# Reading an antibody interface on a bacterial NadR/Ttd14 AAA domain

The target is a bacterial NadR/Ttd14 AAA domain-containing protein, or possibly one domain of it.

Target sequence: MAGNLKVGVVGACGTGKSELVTRLKKRGIDAHHIAQEHSYTPHMWQIVTNPDILIYLKVSFNVSLERKNFNLTFDEFNEQLQRLRHAEAHADLIINTDSLTPDEVFEDVMTSLLEI

The site comprises the target's C-terminal helix, a neighbouring strand and loops near the N-terminus. The binder is an antibody Fv.

Starting design: VH: QVQLVQSGAEVKKPGASVKVSCKASGYTAIFTVDSWVRQAPGQGIEWMGWIIFNPVITNYAQKVQGRVTMTTDRSTSTAYMDLRSLRSDDTAVYYCARLFYMRNEDGRTKYTKEVWGQGTTVTVSS VL: DVVMTQSPLSLPVTLGQPASISCRSSQSLLKGSGNNSLNWFQQRPGQSPRRLIYKASNRASGVPDRFSGSGSGTDFTLKISRVEAEDVGFYYCMQLVHMKMTFGGGTKVEIK

Structure prediction before any mutation:
């Protein structure tokens, strides 16, 4: 009946979701990258994954642009944030990534999992 | 309500090993210990390590890295701390505790109440 | 490694008077979540430790409201608004950043 602790990771483009999931998986954690920012179903993260712990990675628009080096418009970014609103309200952990490297995000997440 | 009951006091010689047990009781689901600390006579609290389950992830304090192993036996709801190559400065009271993430084995119930074992005195002397 | 420094090491107090304990860390305990990963523990004579404060300022369940925590970053304070006889014992701050715990050296609270 007991299973592995399931971790879901959501966030707008440029937050480093894939880098975090990769690092969590290397530690043996059942981590899932959830593309909620691309879904018109607000609670898609819950339907497709239903994680035990939901992690929401935040980024500002300007930092997102710097990291992705693409022509992402402010309107497109805000659409992603709107698609993420349900996940943000239900997140167990919200991490602002603007000033953090992928390794620092990973360490904050691991430490915070001990405190949830 | 959960209780953590530790094994009895031990007297050891330098170079020996000690294995302290910590049995969880009072639950219908399997409960696991997440932390071990120790306290030398007249001294403060020193962290030894933590362990998370599902998956098993351990992290040990630098001072005991390489000499300590923390494990669990889910069938008996018992956690173990095995400390090898004992030295006189390992003389301490050893505590197990659940300080962090608390879920039953079914994954549904979240508990916030911390629990400590009663302590196990380990004396290392010539 | 994060070094935790408590002061004072010994704190004689008068019953009913306030007490204040300081904890300083060598590194910021503020995480990307905006929370400070700083805890306060009490250990009464002959007993196991128990948590009083988590995330710098939140009282743990069952902890009397005379205990309060404050501070951010590197400097933190535990206050007891009116010391009672049952508050005698040792007090430890503890940090949890970089997946490791570090306890402060402890502060002995005793009645004058």
């Amino acid at each position: 009946m007991a299973g592995n602790l399931k971790v879901g990771v959501v966030g707008a483009c440029g937050t480093g979701k894939s880098e975090l999931v990769t690092r969590l998986k290397k530690r043996g954690i059942d981590a899932h990258h959830i593309a909620q920012e691309h879904s018109y179903t607000p609670h898609m993260w819950q339907i497709v994954t239903n994680p035990d712990i939901l992690i929401y990675l935040k980024v500002s628009f300007n930092v997102s642009l710097e990291r992705k080096n693409f022509n992402l418009t402010f309107d497109e970014f805000n659409e992603q944030l709107q698609r993420l609103r349900h996940a943000e309200a239900h997140a167990d952990l919200i991490i602002n990534t603007d000033s953090l490297t992928p390794d620092e995000v990973f360490e904050d997440v691991m430490t915070s999992l001990l405190e949830i | 309500q959960v209780q953590l009951v530790q094994s009895g006091a031990e007297v050891k010689k330098p170079g020996a090993s000690v294995k302290v047990s910590c049995k969880a009781s009072g639950y219908t689901a399997i409960f696991t210990v997440d932390s071990w600390v120790r306290q030398a006579p007249g001294q403060g609290i020193e962290w030894m390590g933590w362990i998370i389950f599902n998956p098993v992830i351990t992290n040990y304090a630098q001072k005991v890295q390489g000499r300590v192993t923390m494990t669990t036996d889910r069938s008996t709801s018992t956690a173990y701390m095995d400390l090898r190559s004992l030295r006189s400065d390992d003389t301490a009271v050893y505590y197990c505790a659940r300080l962090f993430y608390m879920r039953n084995e079914d994954g549904r119930t979240k508990y916030t109440k911390e629990v400590w074992g009663q302590g196990t005195t380990v004396t290392v002397s010539s | 490694d994060v070094v935790m420094t408590q002061s004072p090491l010994s704190l004689p107090v008068t019953l009913g008077q306030p007490a204040s304990i300081s904890c300083r860390s060598s590194q910021s305990l503020l995480k990307g979540s905006g929370n400070n990963s700083l805890n306060w523990f009490q250990q009464r004579p002959g007993q196991s430790p128990r948590r009083l404060i988590y995330k710098a300022s939140n009282r743990a369940s069952g902890v009397p409201d005379r205990f309060s925590g404050s501070g951010s970053g590197t400097d933190f304070t535990l206050k007891i608004s009116r010391v009672e006889a049952e508050d005698v014992g040792f007090y430890y701050c503890m940090q949890l950043v970089h997946m490791k715990m570090t306890f402060g050296g402890g502060t002995k609270v005793e009645i004058k």

Binder residues carry H: for heavy chain or L: for light chain, and unprefixed residues belong to the target. Numbering is sequential along each chain. Each variant is compared with the parent sequence, the best design so far. All structures and effects here come from a structural model, so they are plausible but untested predictions.

## 1. L:p.Ser37Pro

How would you characterise the effect of L:p.Ser37Pro on binding? Very unfavourable: predicted binding suffers badly. L:Ser37, in CDR-L1, hydrogen-bonds to Glu115 on the target helix. With proline, the binder cannot be placed reliably. Proline removes the hydroxyl, but its constraint on the loop backbone may matter more.

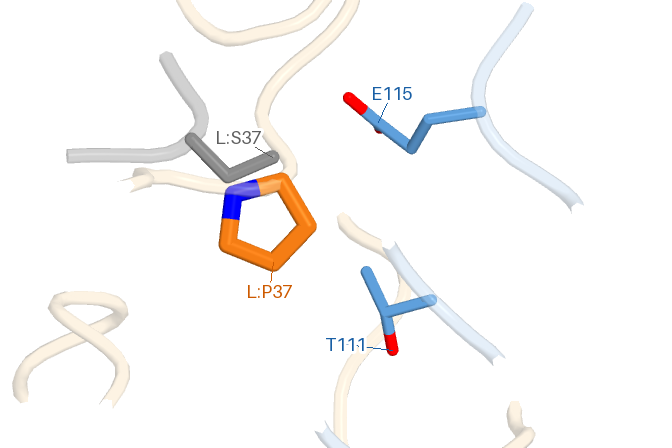
L:p.Ser37Pro beside Thr111 and Glu115, with the old side chain gray, the new one orange and target residues blue. The close-ups each come from a single predicted structure, whose polar contacts are dashed; the text counts only contacts that most of the models share.

## 2. L:p.Ser33Thr

Can you tell how L:p.Ser33Thr affects recognition of the target? Predicted recognition improves, and this becomes the parent sequence. In CDR-L1, L:Ser33 only grazes Leu93, Ile94 and Ile95, whereas threonine rests against Ile95. Its extra methyl may suit that hydrophobic strand.

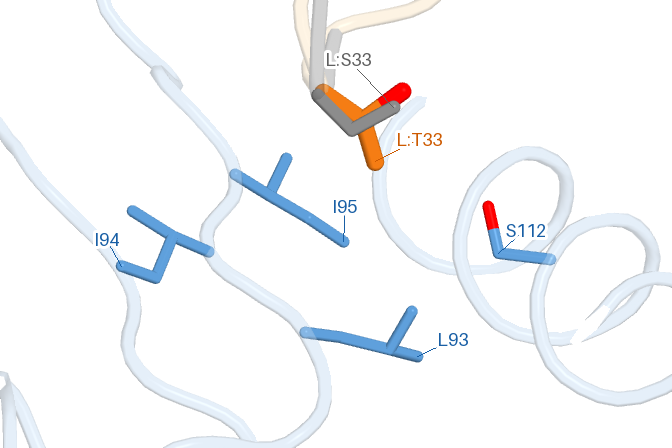
L:p.Ser33Thr beside Leu93, Ile94, Ile95 and Ser112.

## 3. L:p.Lys31His

Does the L:p.Lys31His variant hold onto the target as well as before? No, it is predicted to hold far less well. L:Lys31, also in CDR-L1, lies against Asp108, hydrogen-bonds to Ser112 and forms a salt bridge with Glu115. Histidine yields no dependable pose; perhaps its rigid polar ring fits poorly against the helix.

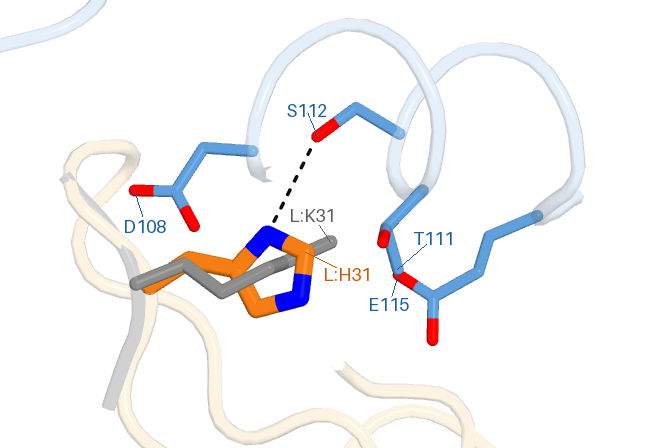
L:p.Lys31His beside Asp108, Thr111, Ser112 and Glu115.

## 4. L:p.Thr33His

What is the net effect of L:p.Thr33His? A large predicted loss in binding. L:Thr33 nestles against Ile95, but with histidine the model finds no convincing complex. The space beside the strand is probably too tight for a ring.

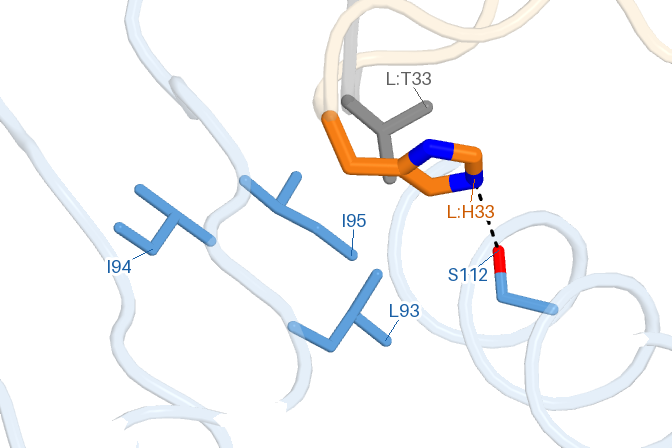
L:p.Thr33His beside Leu93, Ile94, Ile95 and Ser112.

## 5. H:p.Leu99Tyr

Is the H:p.Leu99Tyr variant likely to gain or lose affinity? It is predicted to gain, and it becomes the parent sequence. H:Leu99, in CDR-H3, makes no lasting target contact; the longer tyrosine reaches Leu114.

The pose also shifts. H:Ile30 now meets Asp52, H:Phe31 meets Leu5 and H:Val33 meets Leu114. Meanwhile, H:Phe100 leaves Leu114, H:Tyr101 loses its backbone hydrogen bond to that residue, and H:Arg103 leaves Ile53. The gain may reflect this reseating as much as the ring's own contact.

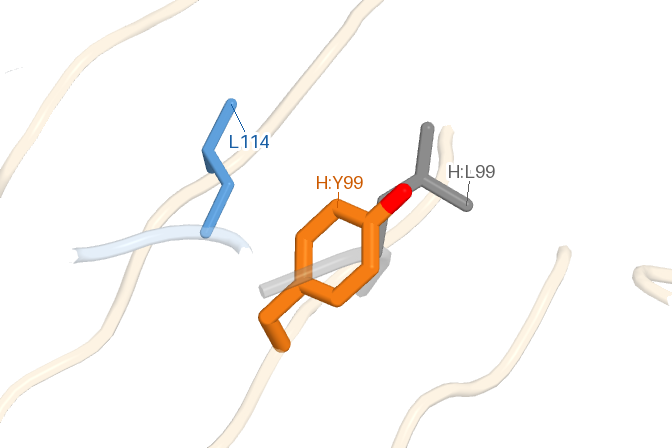
H:p.Leu99Tyr beside Leu114, with the old binder laid onto the new pose.

## 6. L:p.Gly32Phe

Which binds more strongly, L:p.Gly32Phe or the parent sequence? The parent sequence, by prediction. The backbone of L:Gly32 in CDR-L1 hydrogen-bonds to Asp108 and to the backbone of Asn96. Phenylalanine keeps both bonds and touches Leu100, while H:Ile52, L:Thr33 and L:Met99 also gain contacts. These additions do not explain the loss, though a bulky side chain might strain the loop.

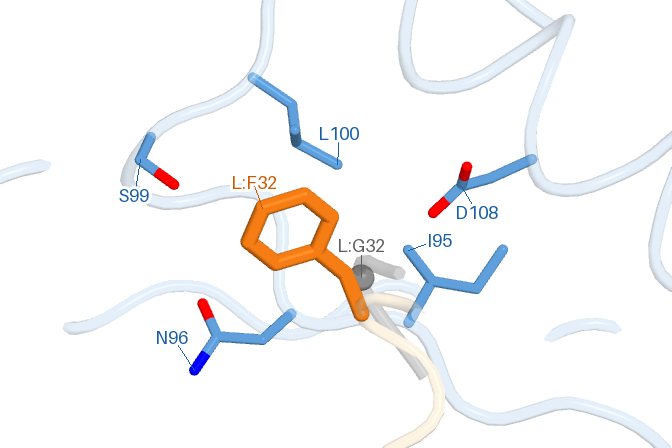
L:p.Gly32Phe beside Ile95, Asn96, Ser99, Leu100 and Asp108.

## 7. H:p.Thr112Ile

How would you describe the effect of H:p.Thr112Ile? Neutral: predicted binding is essentially unaltered, and the parent sequence stays. H:Thr112, in CDR-H3, brushes Ile116, while isoleucine lies against both Glu115 and Ile116. Extra contact at the very end of the target chain seems to be worth little.

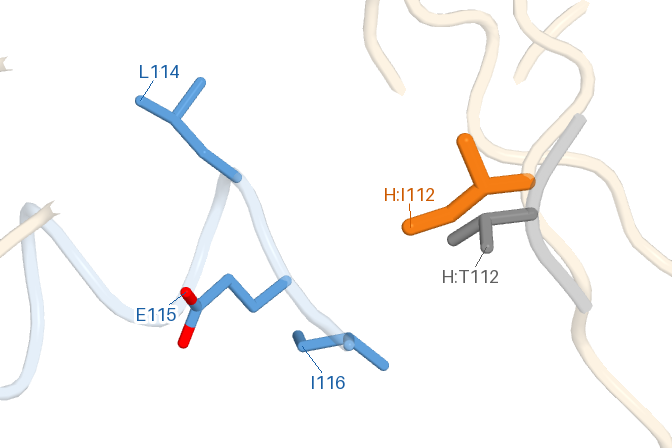
H:p.Thr112Ile beside Leu114, Glu115 and Ile116.

## 8. L:p.Thr33Ser

What does L:p.Thr33Ser do to recognition? Predicted recognition looks much the same, so threonine stays. In the current pose, L:Thr33 only skims Ile94, Ile95 and Ser112, and serine similarly skims Leu93, Ile94 and Ile95. The methyl's earlier advantage may have depended on the earlier pose.

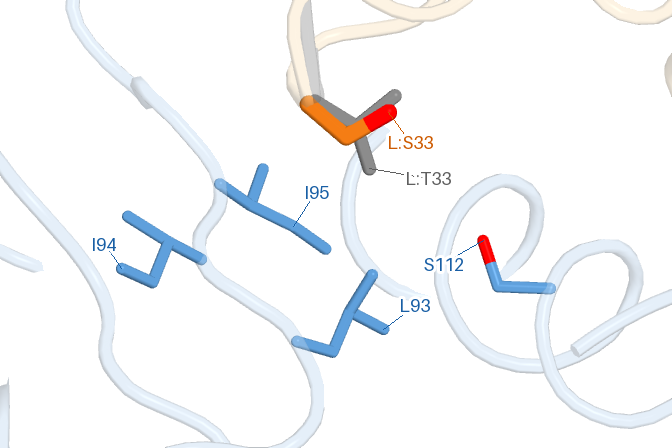
L:p.Thr33Ser beside Leu93, Ile94, Ile95 and Ser112.

## 9. L:p.Gly32Ser

Does the L:p.Gly32Ser variant grip the target as well as before? Yes, about as well in the model, and glycine stays. Serine preserves the backbone bonds to Asn96 and Asp108 and adds a side-chain hydrogen bond to Asp108. The L:Met99 backbone gains a bond to Thr111, while L:Lys31 loses its packing against Asp108. A small side chain apparently fits, without net benefit.

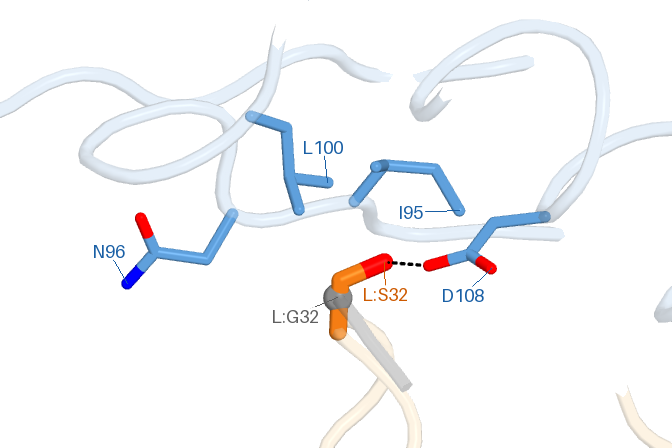
L:p.Gly32Ser beside Ile95, Asn96, Leu100 and Asp108.

## 10. L:p.Gly32Tyr

On balance, what follows from L:p.Gly32Tyr? A net loss in predicted binding. Tyrosine touches Leu100 but forfeits glycine's backbone bonds to Asn96 and Asp108. L:Lys31 also leaves Asp108, although L:Met99 gains its bond to Thr111. As with phenylalanine, bulk seems the likely problem.

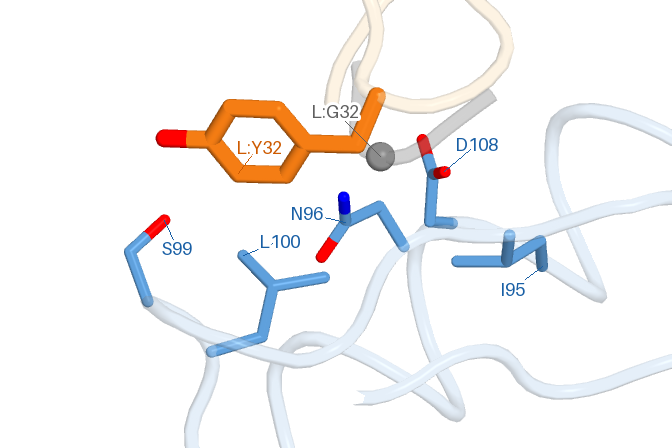
L:p.Gly32Tyr beside Ile95, Asn96, Ser99, Leu100 and Asp108.

## 11. L:p.Gly32Glu

Should we expect L:p.Gly32Glu to gain or lose affinity? It is expected to lose. Glutamate likewise trades both backbone bonds for contact with Leu100. L:Met99 bonds to Thr111, but L:Lys31 leaves Asp108 and H:Tyr99 leaves Leu114. Repulsion from Asp108 may contribute, yet size is what the three disfavoured replacements share.

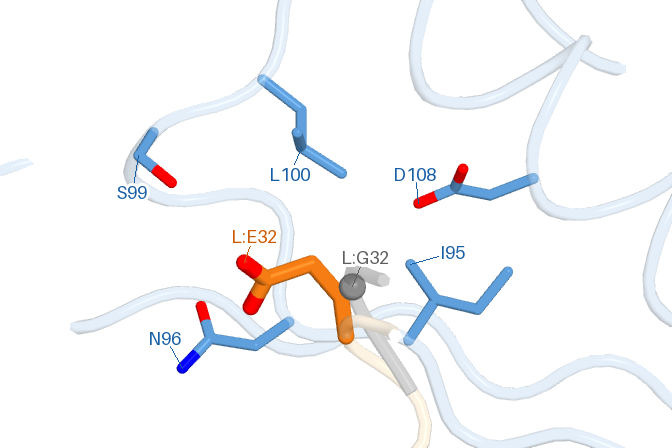
L:p.Gly32Glu beside Ile95, Asn96, Ser99, Leu100 and Asp108.

## 12. L:p.Lys31Leu

How does L:p.Lys31Leu rank against the parent sequence? The variant appears stronger in the model and becomes the new parent sequence. Leucine gives up lysine's hydrogen bond to Ser112 and salt bridge with Glu115, and lies against Asp108 and Thr111. In CDR-L3, the backbones of L:Leu96 and L:Met99 gain hydrogen bonds to Thr111, though L:Met99 stops packing against it. H:Ile52 also gains contact with Leu114.

Exposed salt bridges often contribute little, because both charges are already well solvated. A compact aliphatic side chain may let the light chain settle better on the helix, which suggests that histidine's problem was fit more than lost charge.

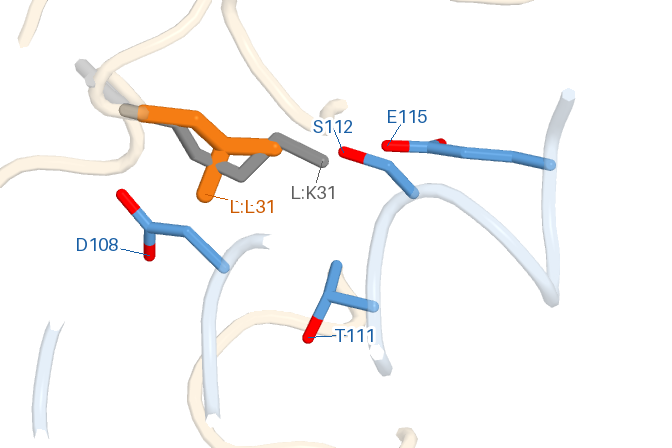
L:p.Lys31Leu beside Asp108, Thr111, Ser112 and Glu115.

## 13. H:p.Phe31Ile

How would you characterise H:p.Phe31Ile? Neutral: predicted binding holds, and phenylalanine stays. Either side chain at this CDR-H1 position sits against Leu5, Ile53 and Leu113, so the patch seems to need hydrophobicity more than aromaticity. H:Ile30 gains contact with Ile53 and H:Lys110 with Asp92, while Asp52 loses its salt bridge with H:Arg103 and its backbone bond to H:Lys110.

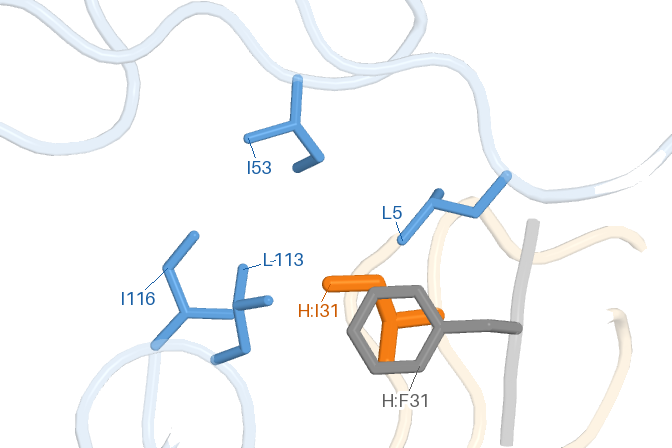
H:p.Phe31Ile beside Leu5, Ile53, Leu113 and Ile116.

## 14. L:p.Ser37Thr

How does recognition respond to L:p.Ser37Thr? It is predicted to be essentially the same, and serine stays. Threonine drops the hydrogen bond to Glu115 and only brushes Thr111, and L:Leu96 loses its backbone bond to Thr111. However, L:Asn39 now bonds to Glu115, perhaps compensating. Serine's own bond thus looks replaceable, pointing to backbone disruption as proline's likelier fault.

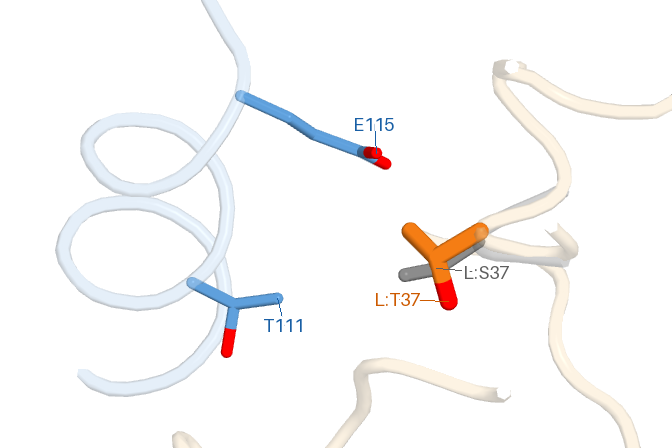
L:p.Ser37Thr beside Thr111 and Glu115.

## 15. L:p.Leu31Pro

Does the L:p.Leu31Pro variant still hold the target as well? No, its predicted hold is far weaker. L:Leu31 rests on Asp108 and Thr111, whereas proline scarcely reaches Leu100 and Asp108, and L:Leu96 loses its backbone bond to Thr111. Proline probably both shortens the reach and distorts CDR-L1.

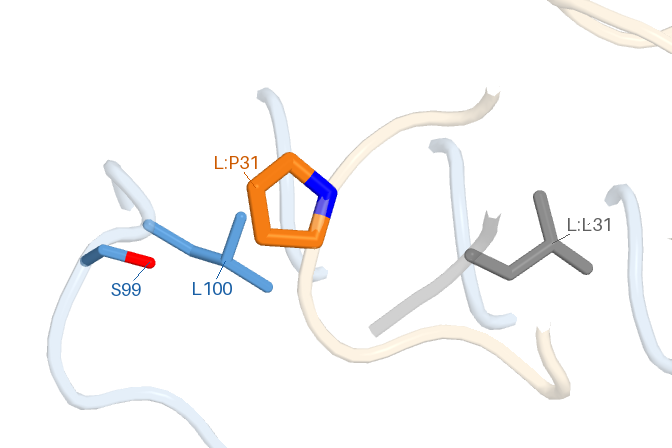
L:p.Leu31Pro with Ser99 and Leu100, the old binder laid onto the new pose.

## The resulting design

The best design is variant 12, carrying L:p.Ser33Thr/H:p.Leu99Tyr/L:p.Lys31Leu. It is predicted to bind far better than the starting design, with a confidently modelled interface.

Final sequence: VH: QVQLVQSGAEVKKPGASVKVSCKASGYTAIFTVDSWVRQAPGQGIEWMGWIIFNPVITNYAQKVQGRVTMTTDRSTSTAYMDLRSLRSDDTAVYYCARYFYMRNEDGRTKYTKEVWGQGTTVTVSS VL: DVVMTQSPLSLPVTLGQPASISCRSSQSLLLGTGNNSLNWFQQRPGQSPRRLIYKASNRASGVPDRFSGSGSGTDFTLKISRVEAEDVGFYYCMQLVHMKMTFGGGTKVEIK

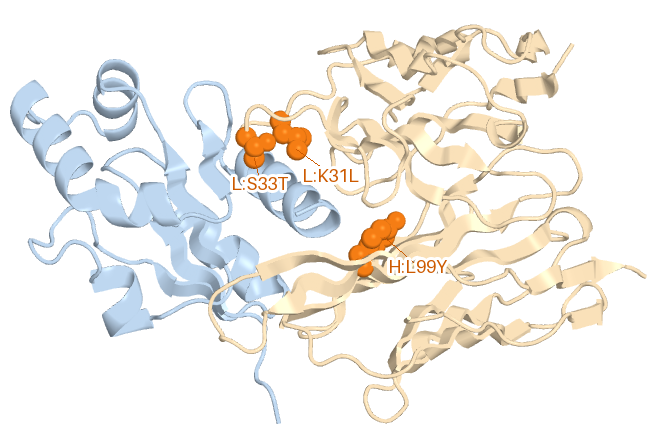
The final complex, with the target pale blue, the binder pale orange and side chains that differ from the start as orange spheres.

## What this target wants

On the heavy chain, the predictions favour hydrophobic coverage. H:Val33, H:Trp50 and H:Ile52 surround Leu114, and phenylalanine or isoleucine at H:31 covers Leu5, Ile53 and Leu113. Tyrosine is preferred to leucine at H:99, possibly through the pose, since its own contact is not steady in the final model. H:Arg103 and H:Lys110 pair with Asp52 and Asp92, though neither is tested by mutation.

On the light chain, they favour leucine at L:31 against Asp108 and Thr111, with the L:Leu96 and L:Met99 backbones bonding to Thr111. L:32 suits glycine or serine, whose backbones engage Asn96 and Asp108. Serine or threonine serves at L:33 beside the strand and at L:37 near Glu115.

The predictions argue against proline at L:31 or L:37, histidine at L:31 or L:33, and large side chains at L:32, even those that add contact with Leu100.